Design review: a nanobody against the MJ1316 RNA cyclic group end recognition domain-containing protein

The target was the MJ1316 RNA cyclic group end recognition domain-containing protein from an unclassified member of the Euryarchaeota, and the sequence used may be only one domain of it.

Target sequence: MRGTMRRTAREVLNGLRWGGEDRLPLATLWYRDRARPEGVRVIRGSEITGLERRYFTTVSGRLPYYKIERIECAGEVVFDR

The binder was a nanobody, a single antibody domain that reaches its target mainly through three loops, CDR1 to CDR3, with some help from the framework between them.

Starting design: QVKLQESGGGLVQPGESLTLSCAVSVRLDSSTAVGWYRQAPGKQREMVASILLDGAIIYLDSVKGRFTVSRDNTKNTVKLQMNSLKPEDTAIYYCNAFLVRGRGARDYWGQGTQVTVSS

Residues in both proteins are numbered sequentially along the chains shown. The structures and the effects on binding described here were all computed, none was measured, and laboratory work would be needed to confirm them.

The site on the target was mixed in character. Strand residues Thr28, Trp30, Val40 and Val42 offered a largely nonpolar surface, with Arg44 and Glu69 adding charge. Helix residues Pro25, Leu26, Ser46 and Glu47 lay to the sides, and loops contributed Glu21, Arg23, Glu38, Gly39 and Val59. In the starting model, the binder's CDR3 covered the strands: Phe98 and Val100 lay against Val42, Arg103 reached Glu38 and Glu69, and Asp107 paired with Arg44. CDR2 and framework residues, among them Leu52, Ile58, Tyr37 and Gln44, met the helices and loops. This design was the first incumbent, and each step below was judged against the incumbent of its time.

Step 1 was Arg103His, in CDR3. If it were made, binding to the target would probably be compromised, so the starting design stayed. Arg103 had formed a salt bridge with the target's Glu69, a side-chain hydrogen bond to the backbone of Glu38 and a backbone hydrogen bond to Trp30, and it also lay against Val40. Histidine could not be placed reliably. It is shorter and often uncharged, which probably made it a poor stand-in beside two acids.

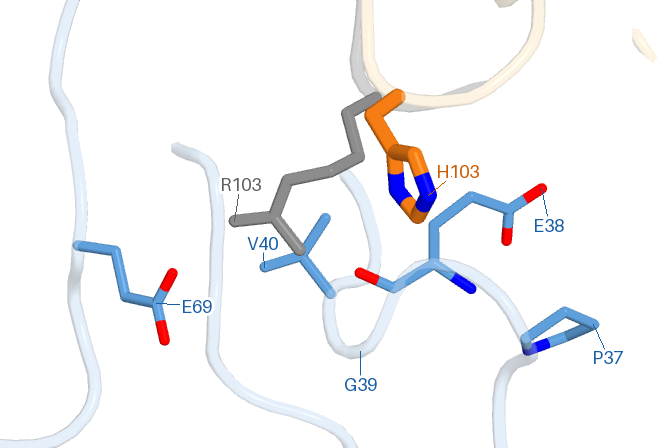
Arg103His laid onto the earlier design's pose, with the old side chain gray, the new one orange and target residues, including Glu38, Val40 and Glu69, blue. The close-ups each come from a single predicted structure, whose polar contacts are dashed; the text goes by what most predictions agree on, which may be fewer bonds.

Step 2 was Gly102His, one position earlier in the same loop. Predicted call: worse, and the incumbent was kept. Gly102 had made only marginal contact with the target's Glu38, and the histidine had no dependable placement. Glycine has no side chain, so the added bulk may simply have been unwelcome.

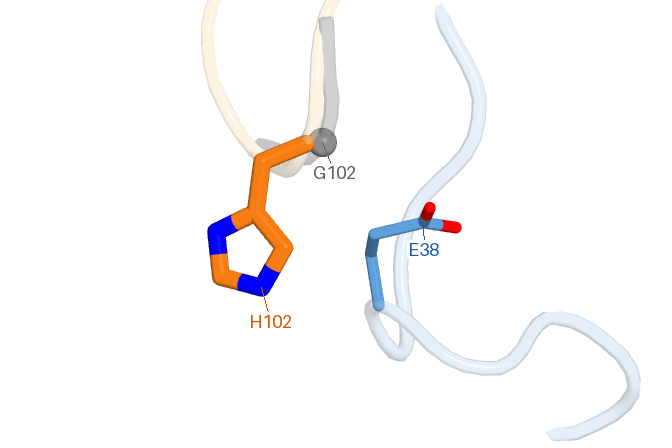
Gly102His laid onto the earlier design's pose, near the target's Glu38.

Step 3 was Gly102Ala, a much smaller change at that position. The model said it weakened the interface with the target, and the starting design remained the incumbent. Alanine adds only a methyl group, yet its placement was also uncertain. Together with the histidine result, this suggests that the loop had little tolerance for any side chain here.

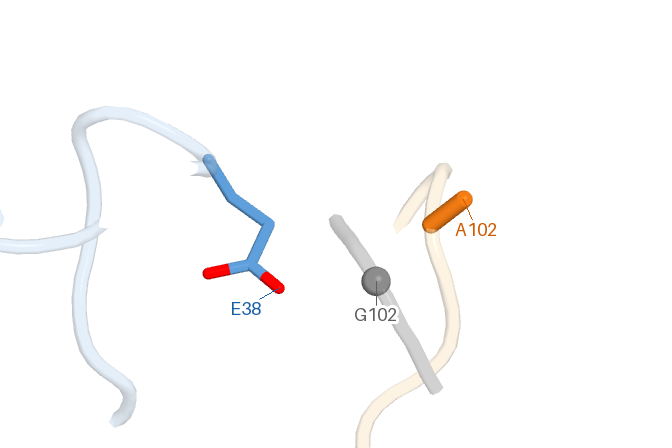
Gly102Ala laid onto the earlier design's pose, near the target's Glu38.

Step 4 was Val100Arg, also in CDR3. With it applied, binding to the target was presumably reduced, and the edit was dropped. Val100 had rested against the target's Val42, one nonpolar side chain against another. The arginine's position was not resolved with any confidence; a long, charged group is likely a poor match for that valine.

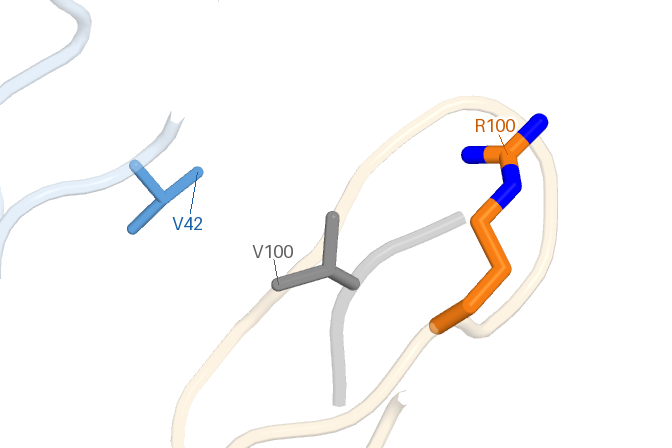
Val100Arg laid onto the earlier design's pose, near the target's Val42.

Step 5 was Ala33Tyr, in CDR1. If it were made, binding to the target would probably be much improved, and the edited design became the incumbent. Ala33 had only grazed the target's Arg44. Tyr33 lay against both Arg44 and Glu47 and hydrogen-bonded to Glu47. Nearby, the binder's Tyr37 and Met47 gained contact with Pro25, and Gln44 with Arg23, while Ile58 lost Ser46. A larger side chain, both aromatic and polar, probably made better use of this charged patch than a methyl group could.

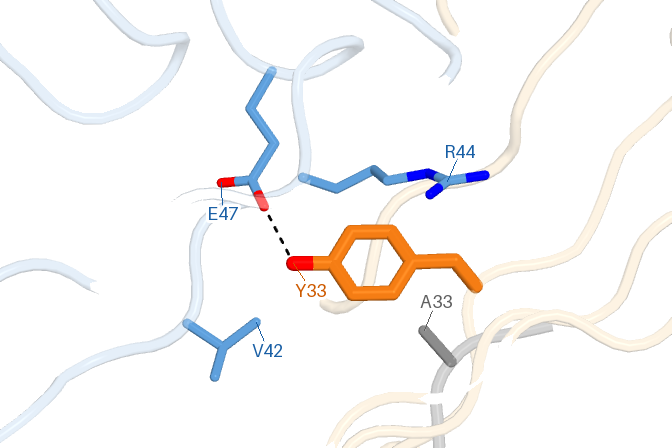
Ala33Tyr beside the target's Val42, Arg44 and Glu47.

Step 6 was Asn96Ser, at the start of CDR3. Predicted call: much worse, so the Tyr33 design stayed. Asn96 had hydrogen-bonded to the target's Arg44 in the starting design, but in this incumbent it made only slight contact there. The serine was not placed with confidence. So small a contact does not account for so large a predicted loss.

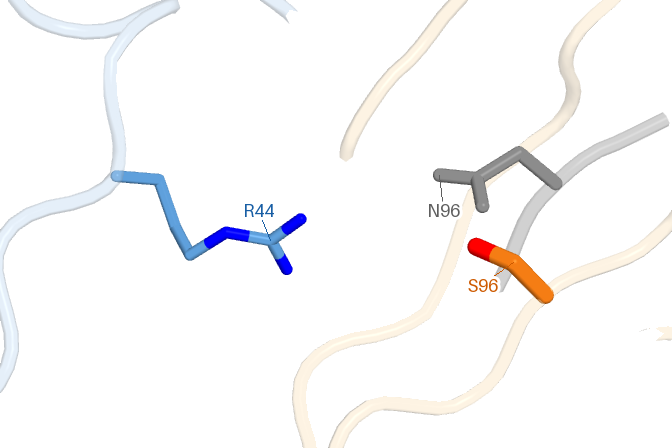
Asn96Ser near the target's Arg44.

Step 7 was Gly102His again, this time with Tyr33 present. The model said it greatly weakened the interface with the target, and the incumbent was unchanged. Gly102 had slight contact with Glu38 and Val42, and histidine again found no trustworthy position. The improved CDR1 had not made room for it, which fits the earlier inference about bulk.

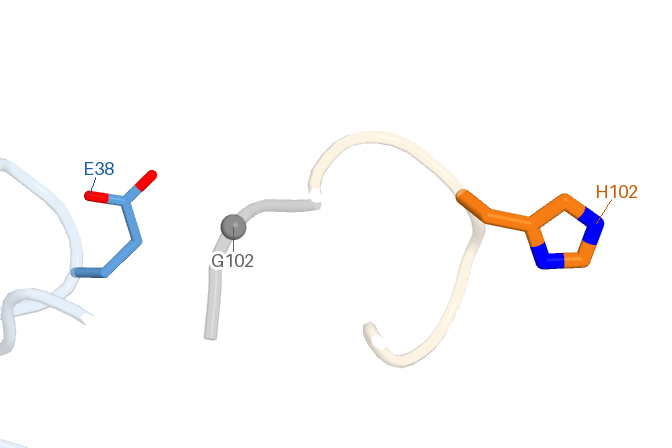
Gly102His laid onto the earlier design's pose, with the target's Glu38 drawn.

Step 8 was Ile57Thr, in CDR2. With it applied, binding to the target was presumably much reduced, and Ile57 was retained. Neither side chain had a lasting contact with the target, so any effect was indirect. In the new model, Tyr33 no longer lay against Glu47, and Tyr37 lost both its contact with Pro25 and its hydrogen bond to that residue's backbone. Ile58 gained contact with Glu47 and Val59. Why the edit had these distant effects is not clear from the contacts.

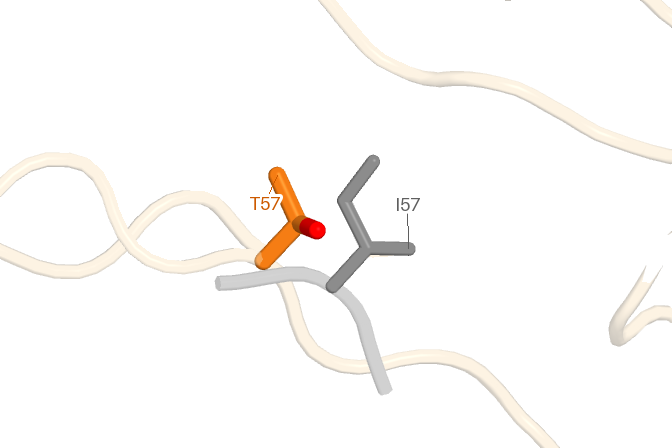
Ile57Thr in CDR2, with no target residue close enough to be drawn.

Step 9 was Phe98Trp, in CDR3. If it were made, binding to the target would probably be severely compromised, so Phe98 stayed. That phenylalanine had lain across the target's Thr28, Val42 and Arg44. Tryptophan is also aromatic, but it is larger, and its placement was not dependable. The extra size may have been more than this spot could take.

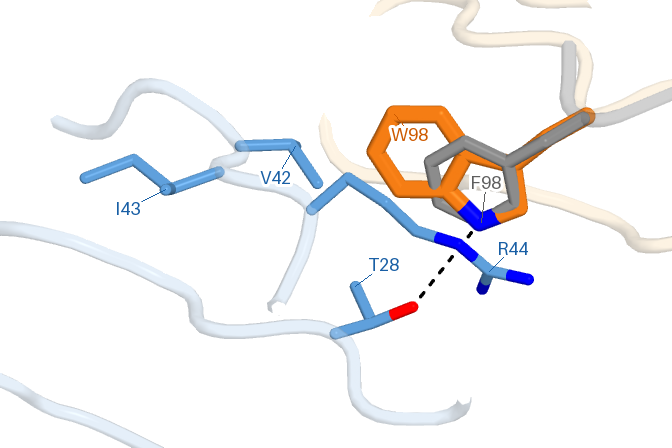
Phe98Trp near the target's Thr28, Val42, Ile43 and Arg44.

Step 10 was Asp107Gln, near the end of CDR3. Predicted call: much worse, and the incumbent held. Asp107 had formed a salt bridge with the target's Arg44. Glutamine is polar but uncharged, so it could not replace that pairing, which is the likely reason for the loss. Its own position was uncertain.

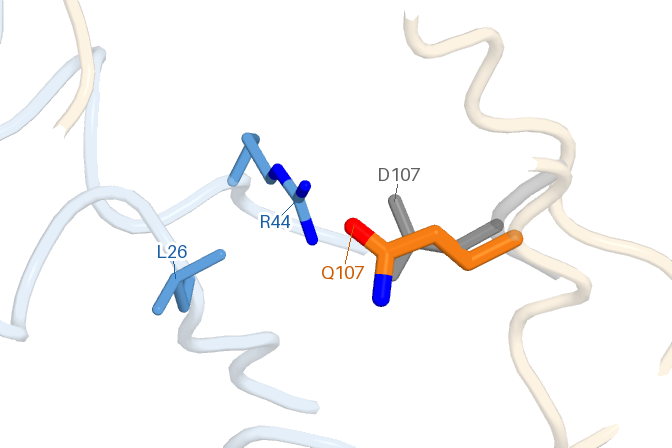
Asp107Gln laid onto the earlier design's pose, near the target's Leu26 and Arg44.

Step 11 was Gly104Glu, in CDR3. The model said it strengthened the interface with the target, and the design carrying both Tyr33 and Glu104 became the incumbent. Neither the glycine nor the glutamate had a steady contact with the target, and no other contact was seen to change. The gain is therefore unexplained.

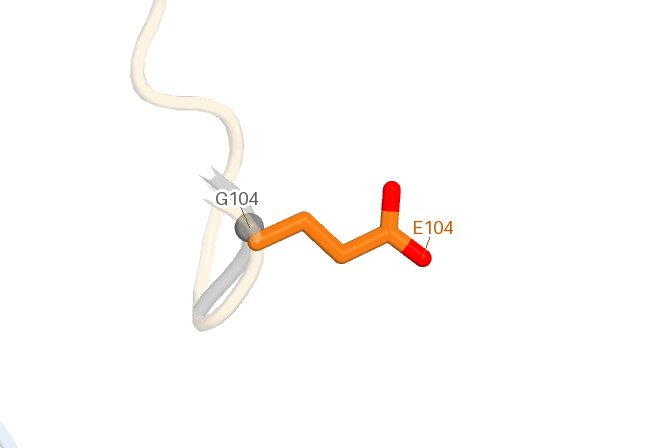
Gly104Glu in CDR3, with no target residue close enough to be drawn.

Step 12 was Leu52Tyr, in CDR2. With it applied, binding to the target was presumably much reduced, and Leu52 was kept. The leucine had rested against Glu47 and Val59. The tyrosine met Arg44 and Glu47 and hydrogen-bonded to Ser46, but lost Val59. Meanwhile Tyr33 gave up its contacts with Glu47, including the hydrogen bond, and formed one to the backbone of Val42. The new tyrosine probably gained its contacts at the expense of the one already there.

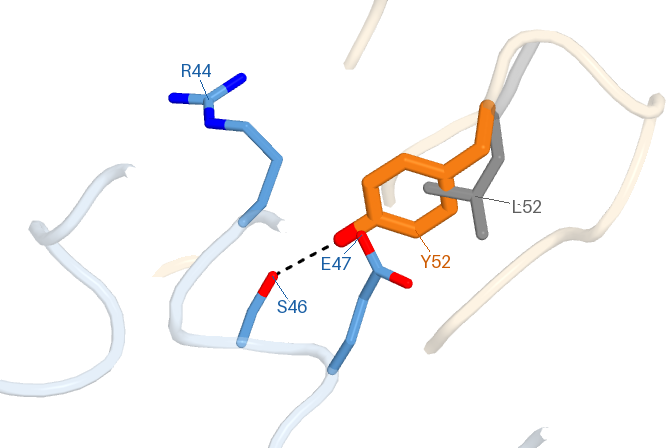
Leu52Tyr beside the target's Arg44, Ser46 and Glu47, with the old binder laid onto the new pose.

Step 13 was Arg103Phe. If it were made, binding to the target would probably be severely compromised, so the arginine stayed. Phe103 did lie against the target's Trp30 and Val40, but the salt bridge with Glu69 and the hydrogen bonds to Trp30 and the backbone of Glu38 were gone. Nonpolar contact alone apparently could not make up for the lost charge, in keeping with the histidine result.

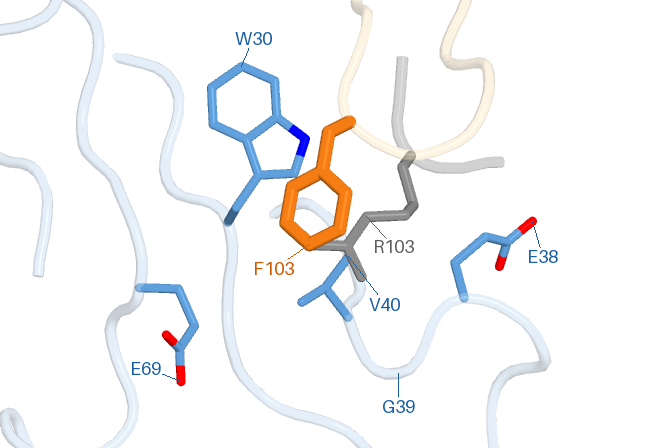
Arg103Phe near the target's Trp30, Glu38, Val40 and Glu69.

Step 14 was Ala56Ile, in CDR2. Predicted call: better, and the edit was added to Tyr33 and Glu104 in a new incumbent. Ala56 had no steady contact with the target, whereas Ile56 rested against Val59. A larger nonpolar side chain meeting a valine is a plausible source of the gain.

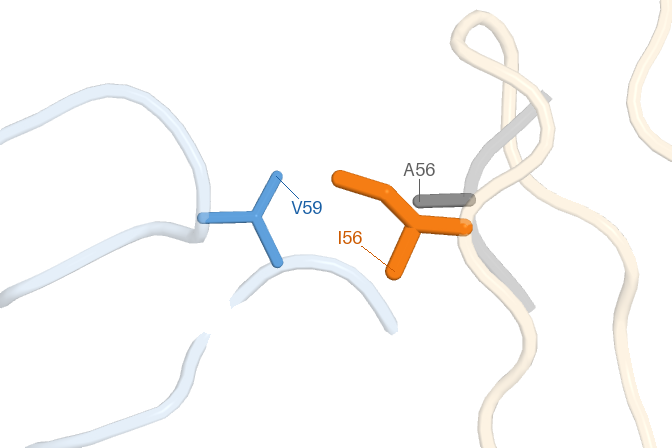
Ala56Ile near the target's Val59.

Step 15 was Tyr33Glu, in CDR1. The model said it greatly weakened the interface with the target, and Tyr33 was retained. The tyrosine's contacts with Arg44 and Glu47 were replaced by a negative charge close to Glu47, also negative. Repulsion between the two probably outweighed any attraction to Arg44. Lys43 also lost its contact with Glu21, while Ile58 gained Ser46.

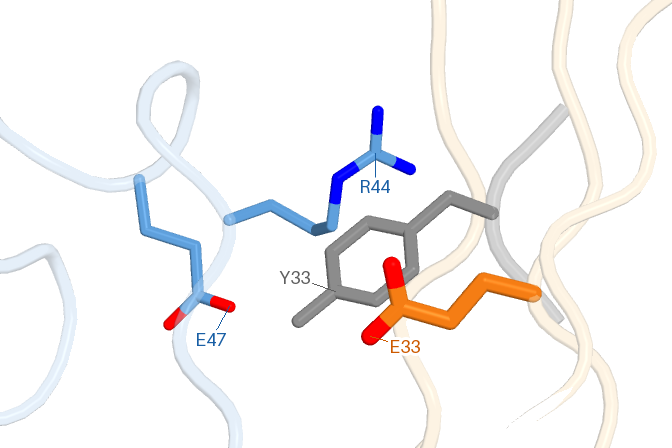
Tyr33Glu beside the target's Arg44 and Glu47.

Step 16 was Phe98Ile. With it applied, binding to the target was presumably much reduced, and the incumbent stood. Isoleucine kept contact with Val42 and Arg44 but lost Thr28. Framework contacts with Pro25, Glu21 and Arg23 also disappeared, despite gains by Met47, Ile58 and Ala105. Isoleucine is smaller and not aromatic, so it probably filled the space less well than phenylalanine.

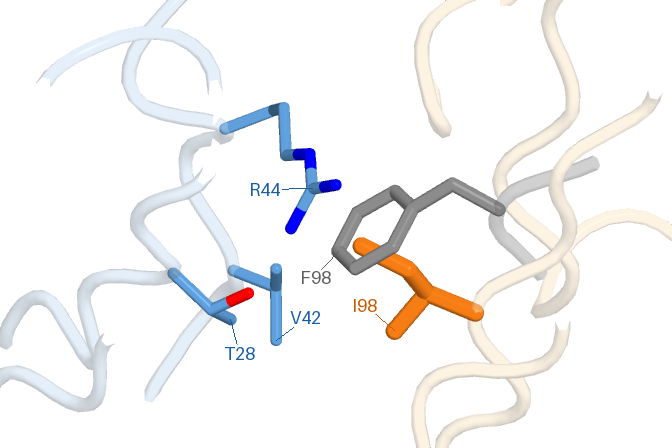
Phe98Ile near the target's Thr28, Val42 and Arg44.

Step 17 was Asn96Tyr. If it were made, binding to the target would probably be severely compromised, so Asn96 stayed. Its contact with Arg44 was slight, and the tyrosine had no reliable placement. As with serine, the contacts do not explain the size of the loss.

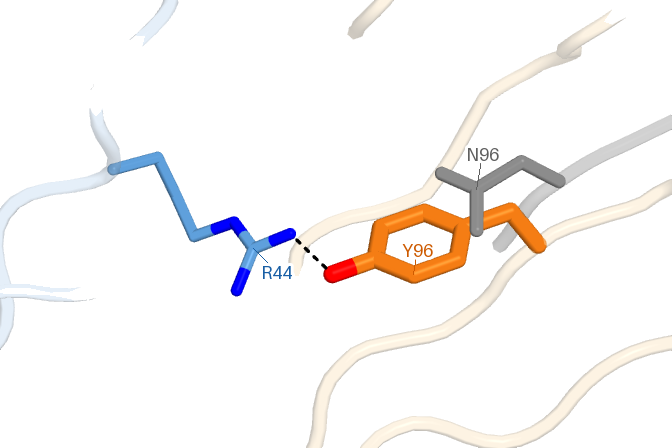
Asn96Tyr near the target's Arg44.

The overall best was therefore the incumbent from step 14, which carried Ala33Tyr + Gly104Glu + Ala56Ile and was predicted to bind far better than the starting design. Its modelled interface was a confident one.

Final design: QVKLQESGGGLVQPGESLTLSCAVSVRLDSSTYVGWYRQAPGKQREMVASILLDGIIIYLDSVKGRFTVSRDNTKNTVKLQMNSLKPEDTAIYYCNAFLVRGREARDYWGQGTQVTVSS

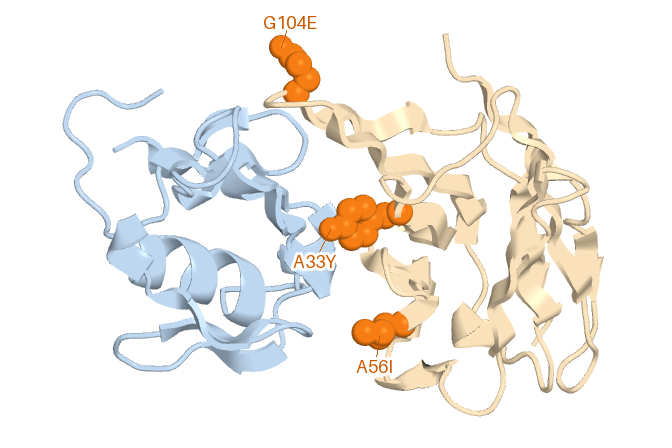
The whole final complex, with the target pale blue, the binder pale orange and the side chains that differ from the start shown as orange spheres.

For the next binder to this site, the predictions favor building on CDR3. Position 103 wants a long, positively charged side chain: arginine served Glu69 and Glu38, and neither histidine nor phenylalanine replaced it. Position 107 wants a negative charge for Arg44, since neutral glutamine fell well short. Position 98 favors phenylalanine over both a larger aromatic and a smaller nonpolar residue, and position 100 favors a nonpolar side chain against Val42. Position 102 is best left as glycine, and Asn96 is best kept, though the reason for that is unclear.

In CDR1, position 33 favors tyrosine, which can meet Arg44 and Glu47 together; an acid there should be avoided. In CDR2, the predictions favor leucine at 52 and isoleucine at 56, both of which touch Val59, and isoleucine at 57, whose role seems indirect. Glutamate at 104 was favored without a visible cause, so it is a weaker guide to other designs. The framework residues Tyr37, Lys43, Gln44, Met47 and Trp109 also touch the target in the final model, but none was varied, so their individual importance remains open.